A leucine near the end of a target helix marked the site, a hydrophobic side chain with polar and charged residues close by. The target was a bacterial JAB domain-containing protein, and the binder was a 70-residue, three-helix minibinder.

Target: MHYRKEQIDSIKIPSQLLGEMISHCHRKLQGEYLPGEGQSPKAFGLIGGTVNGTSVEAEIIIPLFKNARECDEKRGEMDKAMNLHGTPSVTPFDQRGWIAEQEELDNALQILLKKGLRLVGNYHMHRIAWDHDPHRDTPTKIDTVLGCTSRMFMFIISMVNPEAPVIRAFFEGNNDFEVPVEII

Starting binder: RRRLLRRFLRVFRFMLERIEELRERGDIDALLDLFNSFRDYFRRFMAENDDEEDREEARQAYTELLYEFV

This is the structural model for those sequences.
């Protein structure tokens, strides 16, 4: 599905699905890792749903548990070798970046296709307040670089205050193109 | 060497057109068959090609195509 920034003016998330994303984030913050999962306090996943006019409604959350970048120091060495072999350095967009494990991504997208659902976007957690960004509820520059050609919404879940999480949605991770999220 | 990558990218462009046709018809079963076929083709390409630049370019194209299905 190809979203345009002017086509969607609201995103509706059933409270149950928000609860699933928040529970995922809480579990990772508490170090309660599943078997085979990356052992770091990072959470991300996919949101599938349906489009009705200018509104999107989320229907499913598909957590992803493996980030090839985080789980493989040999991938880091391989990324360095790729840079030495003329990987375009002028656009260091993220040939080493946030890389979902390919089989996990394949399986997640297949689930959406089987259900006849559209990919709404992805979510991930920000957990540590920064001096210049104490709320951590918007995309970072890196998030924007990662999202800039995705044609999907990036959902930022701020867990700076784990007892009062905040979720916001930005087209392609662009701070200028926020779309209201309505919990239903 | 780049012969394999050029062939892969040619298949990629063909798949993009096919995805658009099947989506317009709403043919989920055909889209699933295509998804699985392309995934198998990508896996074979990666198993047969050890050039890291070609592998990275193919992986990026493959991932971009996956998003066109949904």
């Amino acid at each position: 599905m190809h979203y345009r920034k002017e086509q969607i003016d609201s995103i509706k998330i059933p409270s149950q699905l928000l609860g699933e994303m928040i529970s995922h984030c809480h579990r990772k913050l508490q170090g309660e890792y599943l078997p085979g999962e990356g052992q770091s306090p990072k959470a991300f996943g996919l949101i599938g749903g349906t489009v009705n006019g200018t509104s999107v409604e989320a229907e499913i959350i598909i957590p992803l548990f493996k980030n090839a970048r985080e789980c493989d120091e040999k991938r880091g060495e391989m990324d360095k070798a790729m840079n030495l072999h003329g990987t375009p350095s002028v656009t260091p967009f993220d040939q080493r970046g946030w890389i979902a494990e390919q089989e996990e991504l394949d399986n997640a997208l297949q689930i959406l296709l089987k259900k006849g659902l559209r990919l709404v976007g992805n979510y991930h957690m920000h957990r540590i307040a920064w001096d210049h960004d104490p709320h951590r509820d918007t995309p970072t520059k890196i998030d924007t670089v990662l999202g800039c050609t995705s044609r999907m919404f990036m959902f930022i879940i701020s867990m700076v205050n784990p007892e009062a999480p905040v979720i916001r949605a930005f087209f392609e991770g662009n701070n200028d193109f926020e779309v209201p999220v309505e919990i239903i | 060497r780049r012969r394999l990558l050029r062939r892969f990218l040619r298949v990629f462009r063909f798949m993009l057109e096919r995805i658009e046709e099947l989506r317009e018809r709403g043919d989920i079963d055909a889209l699933l068959d295509l998804f699985n076929s392309f995934r198998d083709y990508f896996r074979r390409f990666m198993a047969e090609n050890d050039d890291e630049e070609d592998r990275e370019e193919a992986r990026q194209a493959y991932t971009e195509l996956l998003y066109e299905f949904v």

All structures and binding outcomes here were computed, and none was tested by experiment.

That leucine, the target's L113, shared its helix with Q102, E103, D106, L109 and Q110, and the binder faced them mainly with helices 2 and 3. Each mutant carried replacements in the binder and was compared with the working design, the best one up to that point.

## Mutant 1: E56D and Y67M

In binder helix 3, E56 had no lasting target contact, while Y67 lay against the target's L109, L119 and M152. The mutant was a poorer predicted binder. M67 kept L109 but traded the other two for the target's V90 and L105. A flexible methionine may have filled the ring's space less well, though E56D was not tested separately.

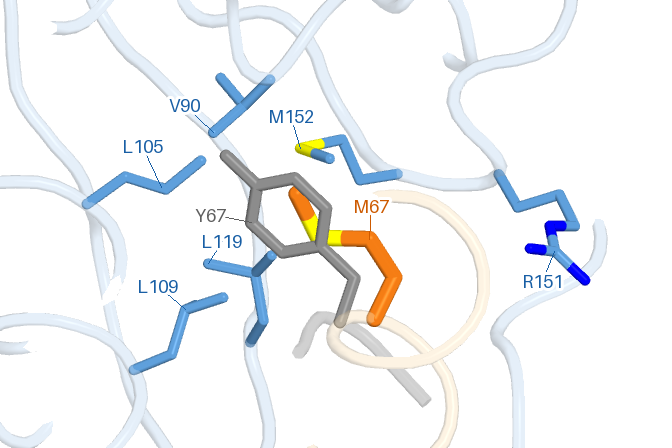
Y67M near the target's L109, L119 and M152, with the old side chain gray, the new one orange and target residues blue. Here and below, any dashes link polar atoms that lie close in one sampled model; only those that persist from model to model count as bonds in the text.

## Mutant 2: L66H

L66, in binder helix 3, rested on the target's D106 and L109. Histidine was predicted to be severely damaging. The mutant could not be placed reliably, perhaps because a polar ring suited the surface of L109 poorly.

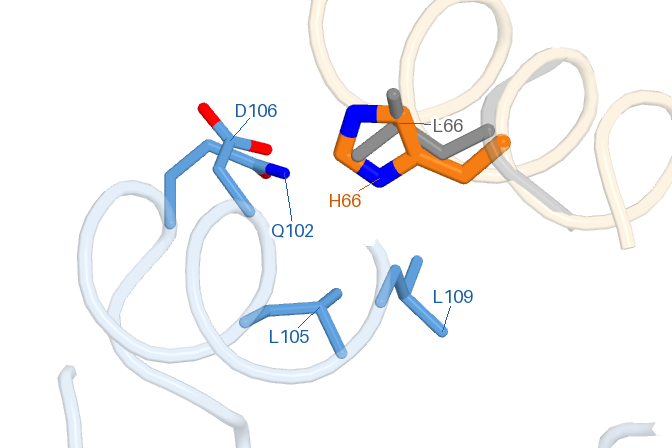
L66H with the target's D106 and L109.

## Mutant 3: N36D

From binder helix 2, N36 hydrogen-bonded to the target's Q110. Aspartate was predicted to be tolerated, without a gain. It kept the bond, presumably because either side chain can accept a hydrogen from glutamine.

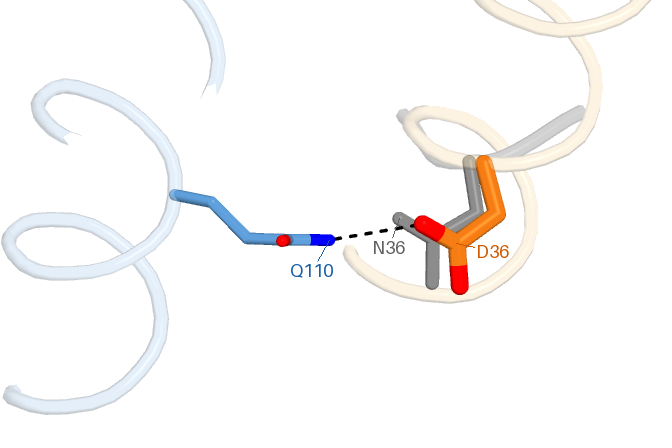
N36D beside the target's Q110.

## Mutant 4: E68N

Near the end of binder helix 3, E68 formed a hydrogen bond with the target's H2 and a salt bridge with its R151. The mutant ranked about level. N68 only grazed R151, suggesting that those polar links contributed little.

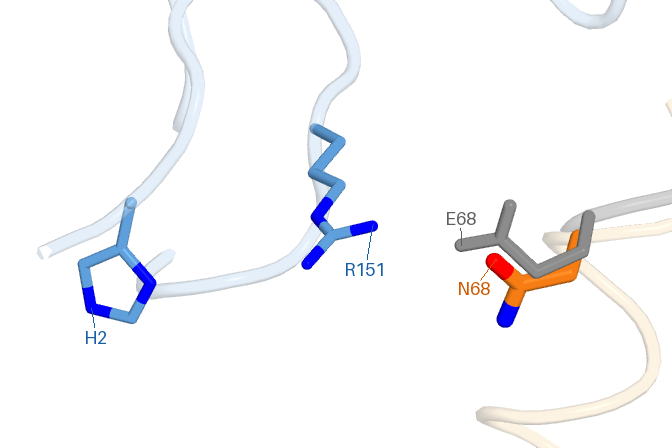
E68N with the target's H2 and R151.

## Mutant 5: Y67I and F69M

The binder's Y67 touched the target's L109, L119 and M152, and its F69 covered L113. The predicted effect was negative. I67 lost L109, M69 hardly reached L113, and the binder shifted, breaking the backbone hydrogen bond between its V70 and the target's L119. The rings may have held this end in place, but their separate roles were unresolved.

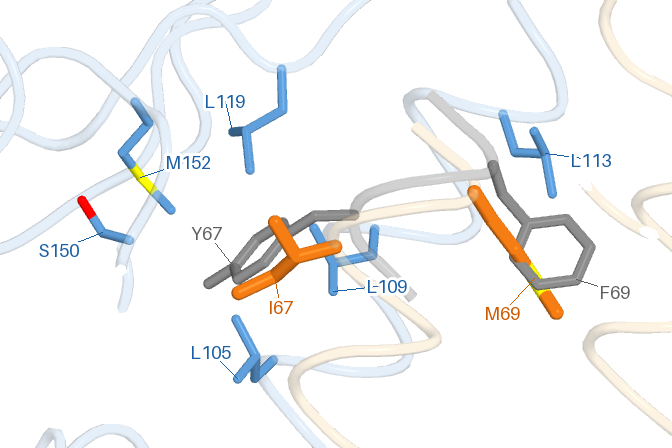
Y67I and F69M with the target's L109, L113, L119 and M152.

## Mutant 6: L31V and F69L

L31 in binder helix 2 and F69 in helix 3 both leaned on the target's L113. This mutant ranked far lower, and its position on the target was uncertain. Shrinking both side chains probably left L113 poorly enclosed, though either replacement could have been responsible.

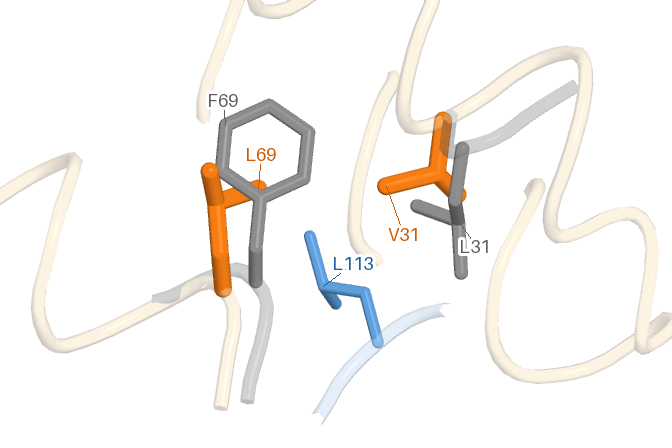
L31V and F69L around the target's L113.

## Mutant 7: L31V and R39E

The binder's L31 contacted the target's L113, while R39, further along helix 2, lay against D106. The pair was predicted to bind much worse, and no dependable arrangement emerged. Glutamate may have repelled the acidic D106, but L31V could also have contributed.

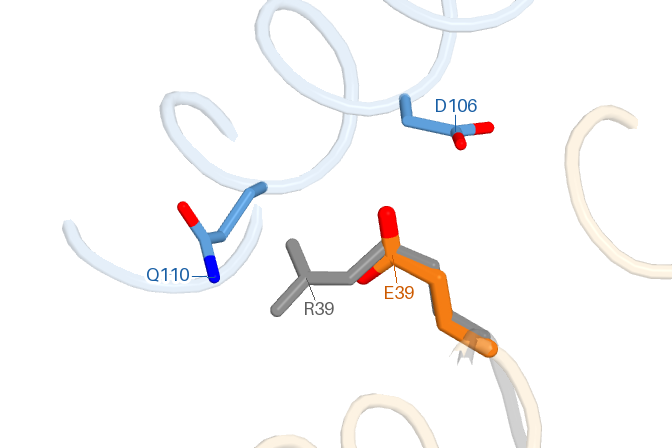
R39E, overlaid on the earlier design's pose, near the target's D106 and Q110.

## Mutant 8: L32V

L32, in binder helix 2, touched the target's L113 and K114. Valine gave a better predicted binder, which became the working design. V32 kept both contacts, and the binder's R39 gained salt bridges to the target's E103 and D106, although E68 lost its bridge to the target's R151. The shorter side chain may have let helix 2 settle more favorably.

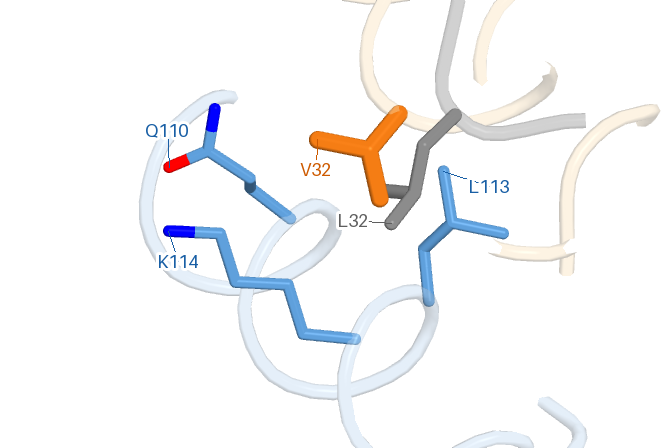
L32V with the target's L113 and K114.

## Mutant 9: R39Q

The binder's R39 now paired with the target's E103 and D106 and hydrogen-bonded to N107 and the backbone of E103. The predicted effect of glutamine was strongly negative. With no trustworthy placement, its contacts were unknown. As with the earlier glutamate, the loss of a long, positive side chain facing an acidic patch was a likely cause.

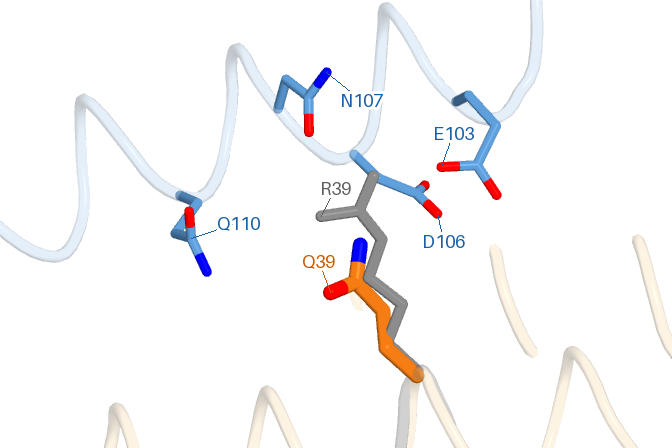
R39Q, overlaid on the earlier design's pose, near the target's E103, D106 and N107.

## Mutant 10: R23F and Y67D

R23, in binder helix 1, touched the target's M1 and sat near the like-charged R118. The binder's Y67 met the target's L105, L109, L119 and M152, and its backbone bonded to M1. The mutant was a far poorer predicted binder and had no well-defined binding position. Aspartate would be costly in that hydrophobic patch, although the share of R23F was unknown.

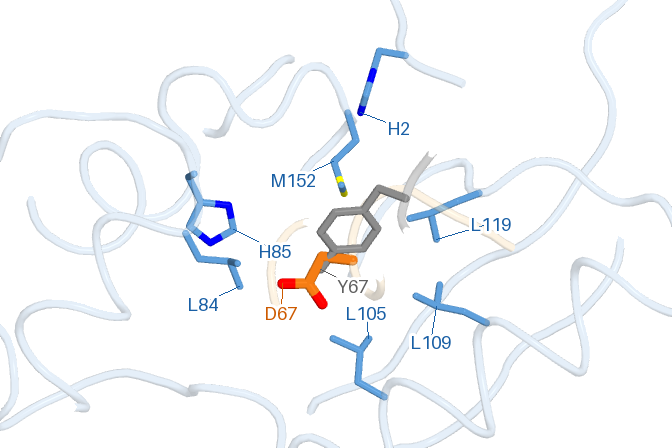
Y67D, overlaid on the earlier design's pose, among the target's L105, L109, L119 and M152.

## Mutant 11: E53D

E53, early in binder helix 3, made no persistent target contact. The predicted effect was neutral. D53 also stayed clear, so shortening the side chain probably mattered little.

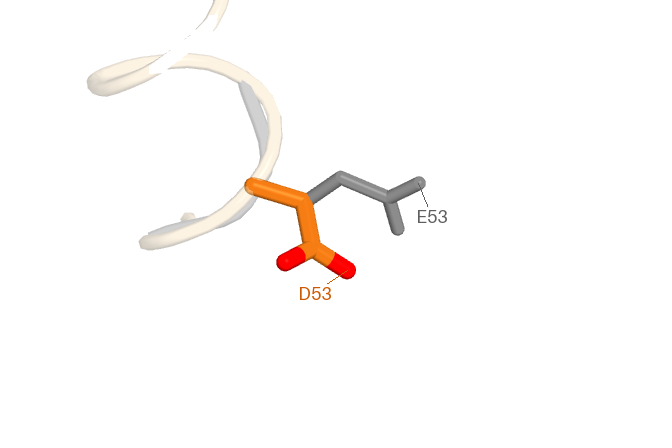
E53D, with the old binder overlaid on the new pose and no target residue close enough to draw.

## Mutant 12: I28R and M46R

In binder helix 2, I28 brushed the target's L113, K114 and G116, while M46 had no stable contact. The pair was predicted to be advantageous and joined L32V in the working design. R28 lay against G116, and R46 remained off the target. Arginine may have suited the end of the target helix, where backbone carbonyls are often exposed, but neither replacement was tested alone.

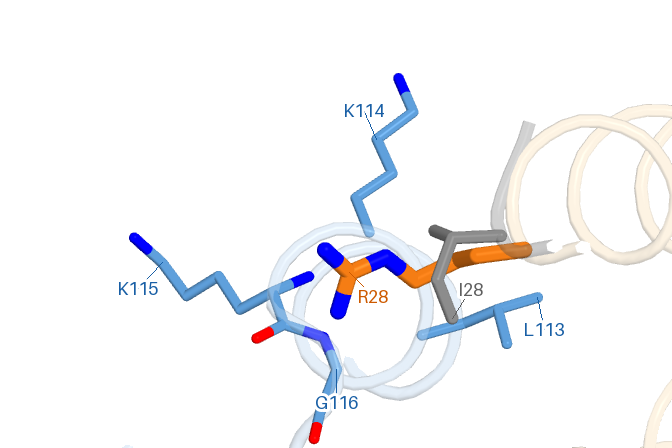
I28R beside the target's L113, K114 and G116.

## Mutant 13: F35L

F35, in binder helix 2, spanned the target's L109, Q110 and L113. With leucine, the design was predicted to bind far worse. L35 reached only Q110, and the binder's R39 lost its salt bridge to the target's E103. The ring's breadth was apparently needed to cover both target leucines.

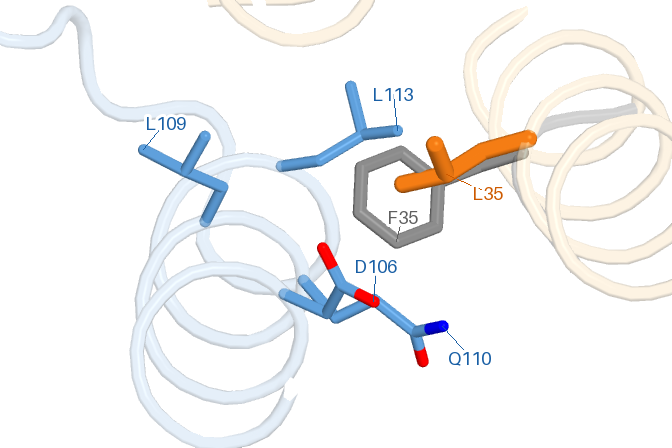
F35L with the target's L109, Q110 and L113.

## Mutant 14: T63L

T63, in binder helix 3, hydrogen-bonded to the target's Q102. The mutant ranked much lower. L63 merely skimmed Q102 and L105, and the binder's R39 lost its links to the target's E103, D106 and N107, though binder R43 gained a salt bridge to D106. Exchanging a small hydroxyl-bearing side chain for a bulkier one probably unsettled this polar network.

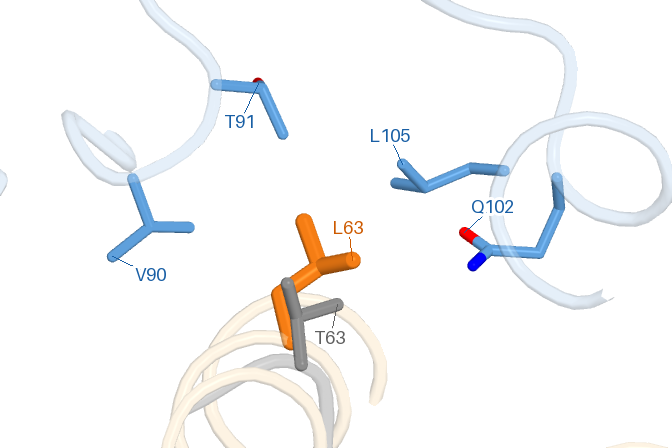
T63L near the target's Q102 and L105.

## Mutant 15: E52P

E52, near the start of binder helix 3, had no regular target partner. Proline was predicted to be tolerated, with no advantage. It made no lasting contact either, and helices often accommodate proline in their first turn.

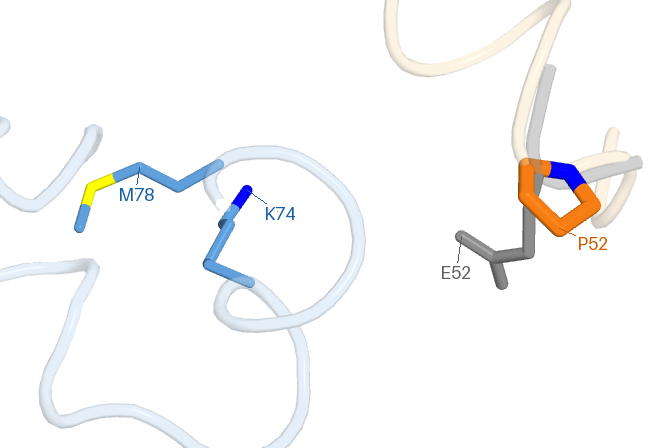
E52P with the target's K74 and M78.

## Mutant 16: N49S

N49, in the loop between binder helices 2 and 3, did not engage the target. The ranking was essentially unchanged. S49 likewise stayed off the interface, and a new approach of the binder's R59 to the like-charged target K74 carried no evident cost.

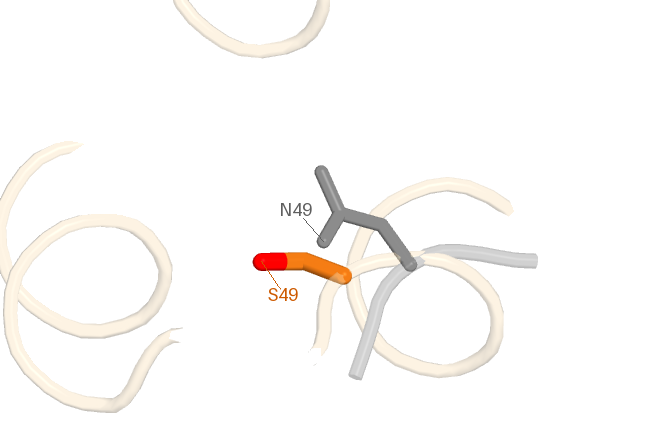
N49S, with no target residue close enough to draw.

## What the predictions favored

The best design was mutant 12, carrying L32V, I28R and M46R. It ranked far higher than the start, and its interface was predicted with confidence.

Final binder: RRRLLRRFLRVFRFMLERIEELRERGDRDALVDLFNSFRDYFRRFRAENDDEEDREEARQAYTELLYEFV

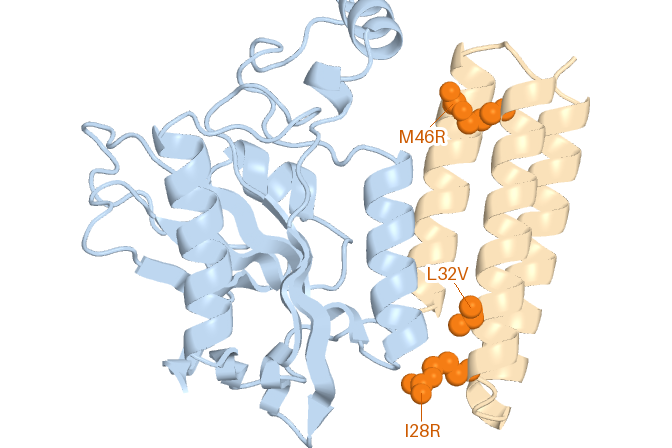
The final complex, with the target pale blue, the binder pale orange and side chains that differ from the start as orange spheres.

The predictions favored generous hydrophobic cover for the target's L109, L113 and L119. Binder F35 and L66 had the clearest support, since a smaller side chain at 35 or a polar ring at 66 was very costly. Keeping binder L31, Y67 and F69 was also favored, although they were only changed in pairs. Binder V70 completed this patch and bonded to the backbone of the target's L119. At the binder's edge, valine was preferred to leucine at 32, and arginines at 28 and 46 were favored as a pair.

The polar end of the site called for a long, positive side chain at binder position 39, facing the target's E103 and D106, and a small hydrogen-bonding one at 63, facing Q102. Binder positions 36, 49, 52, 53 and 68 accepted the replacements tried. The changes to avoid, by these predictions, were thinning the hydrophobic cover, introducing polarity into it, removing the positive charge at 39 and placing hydrophobic bulk at 63.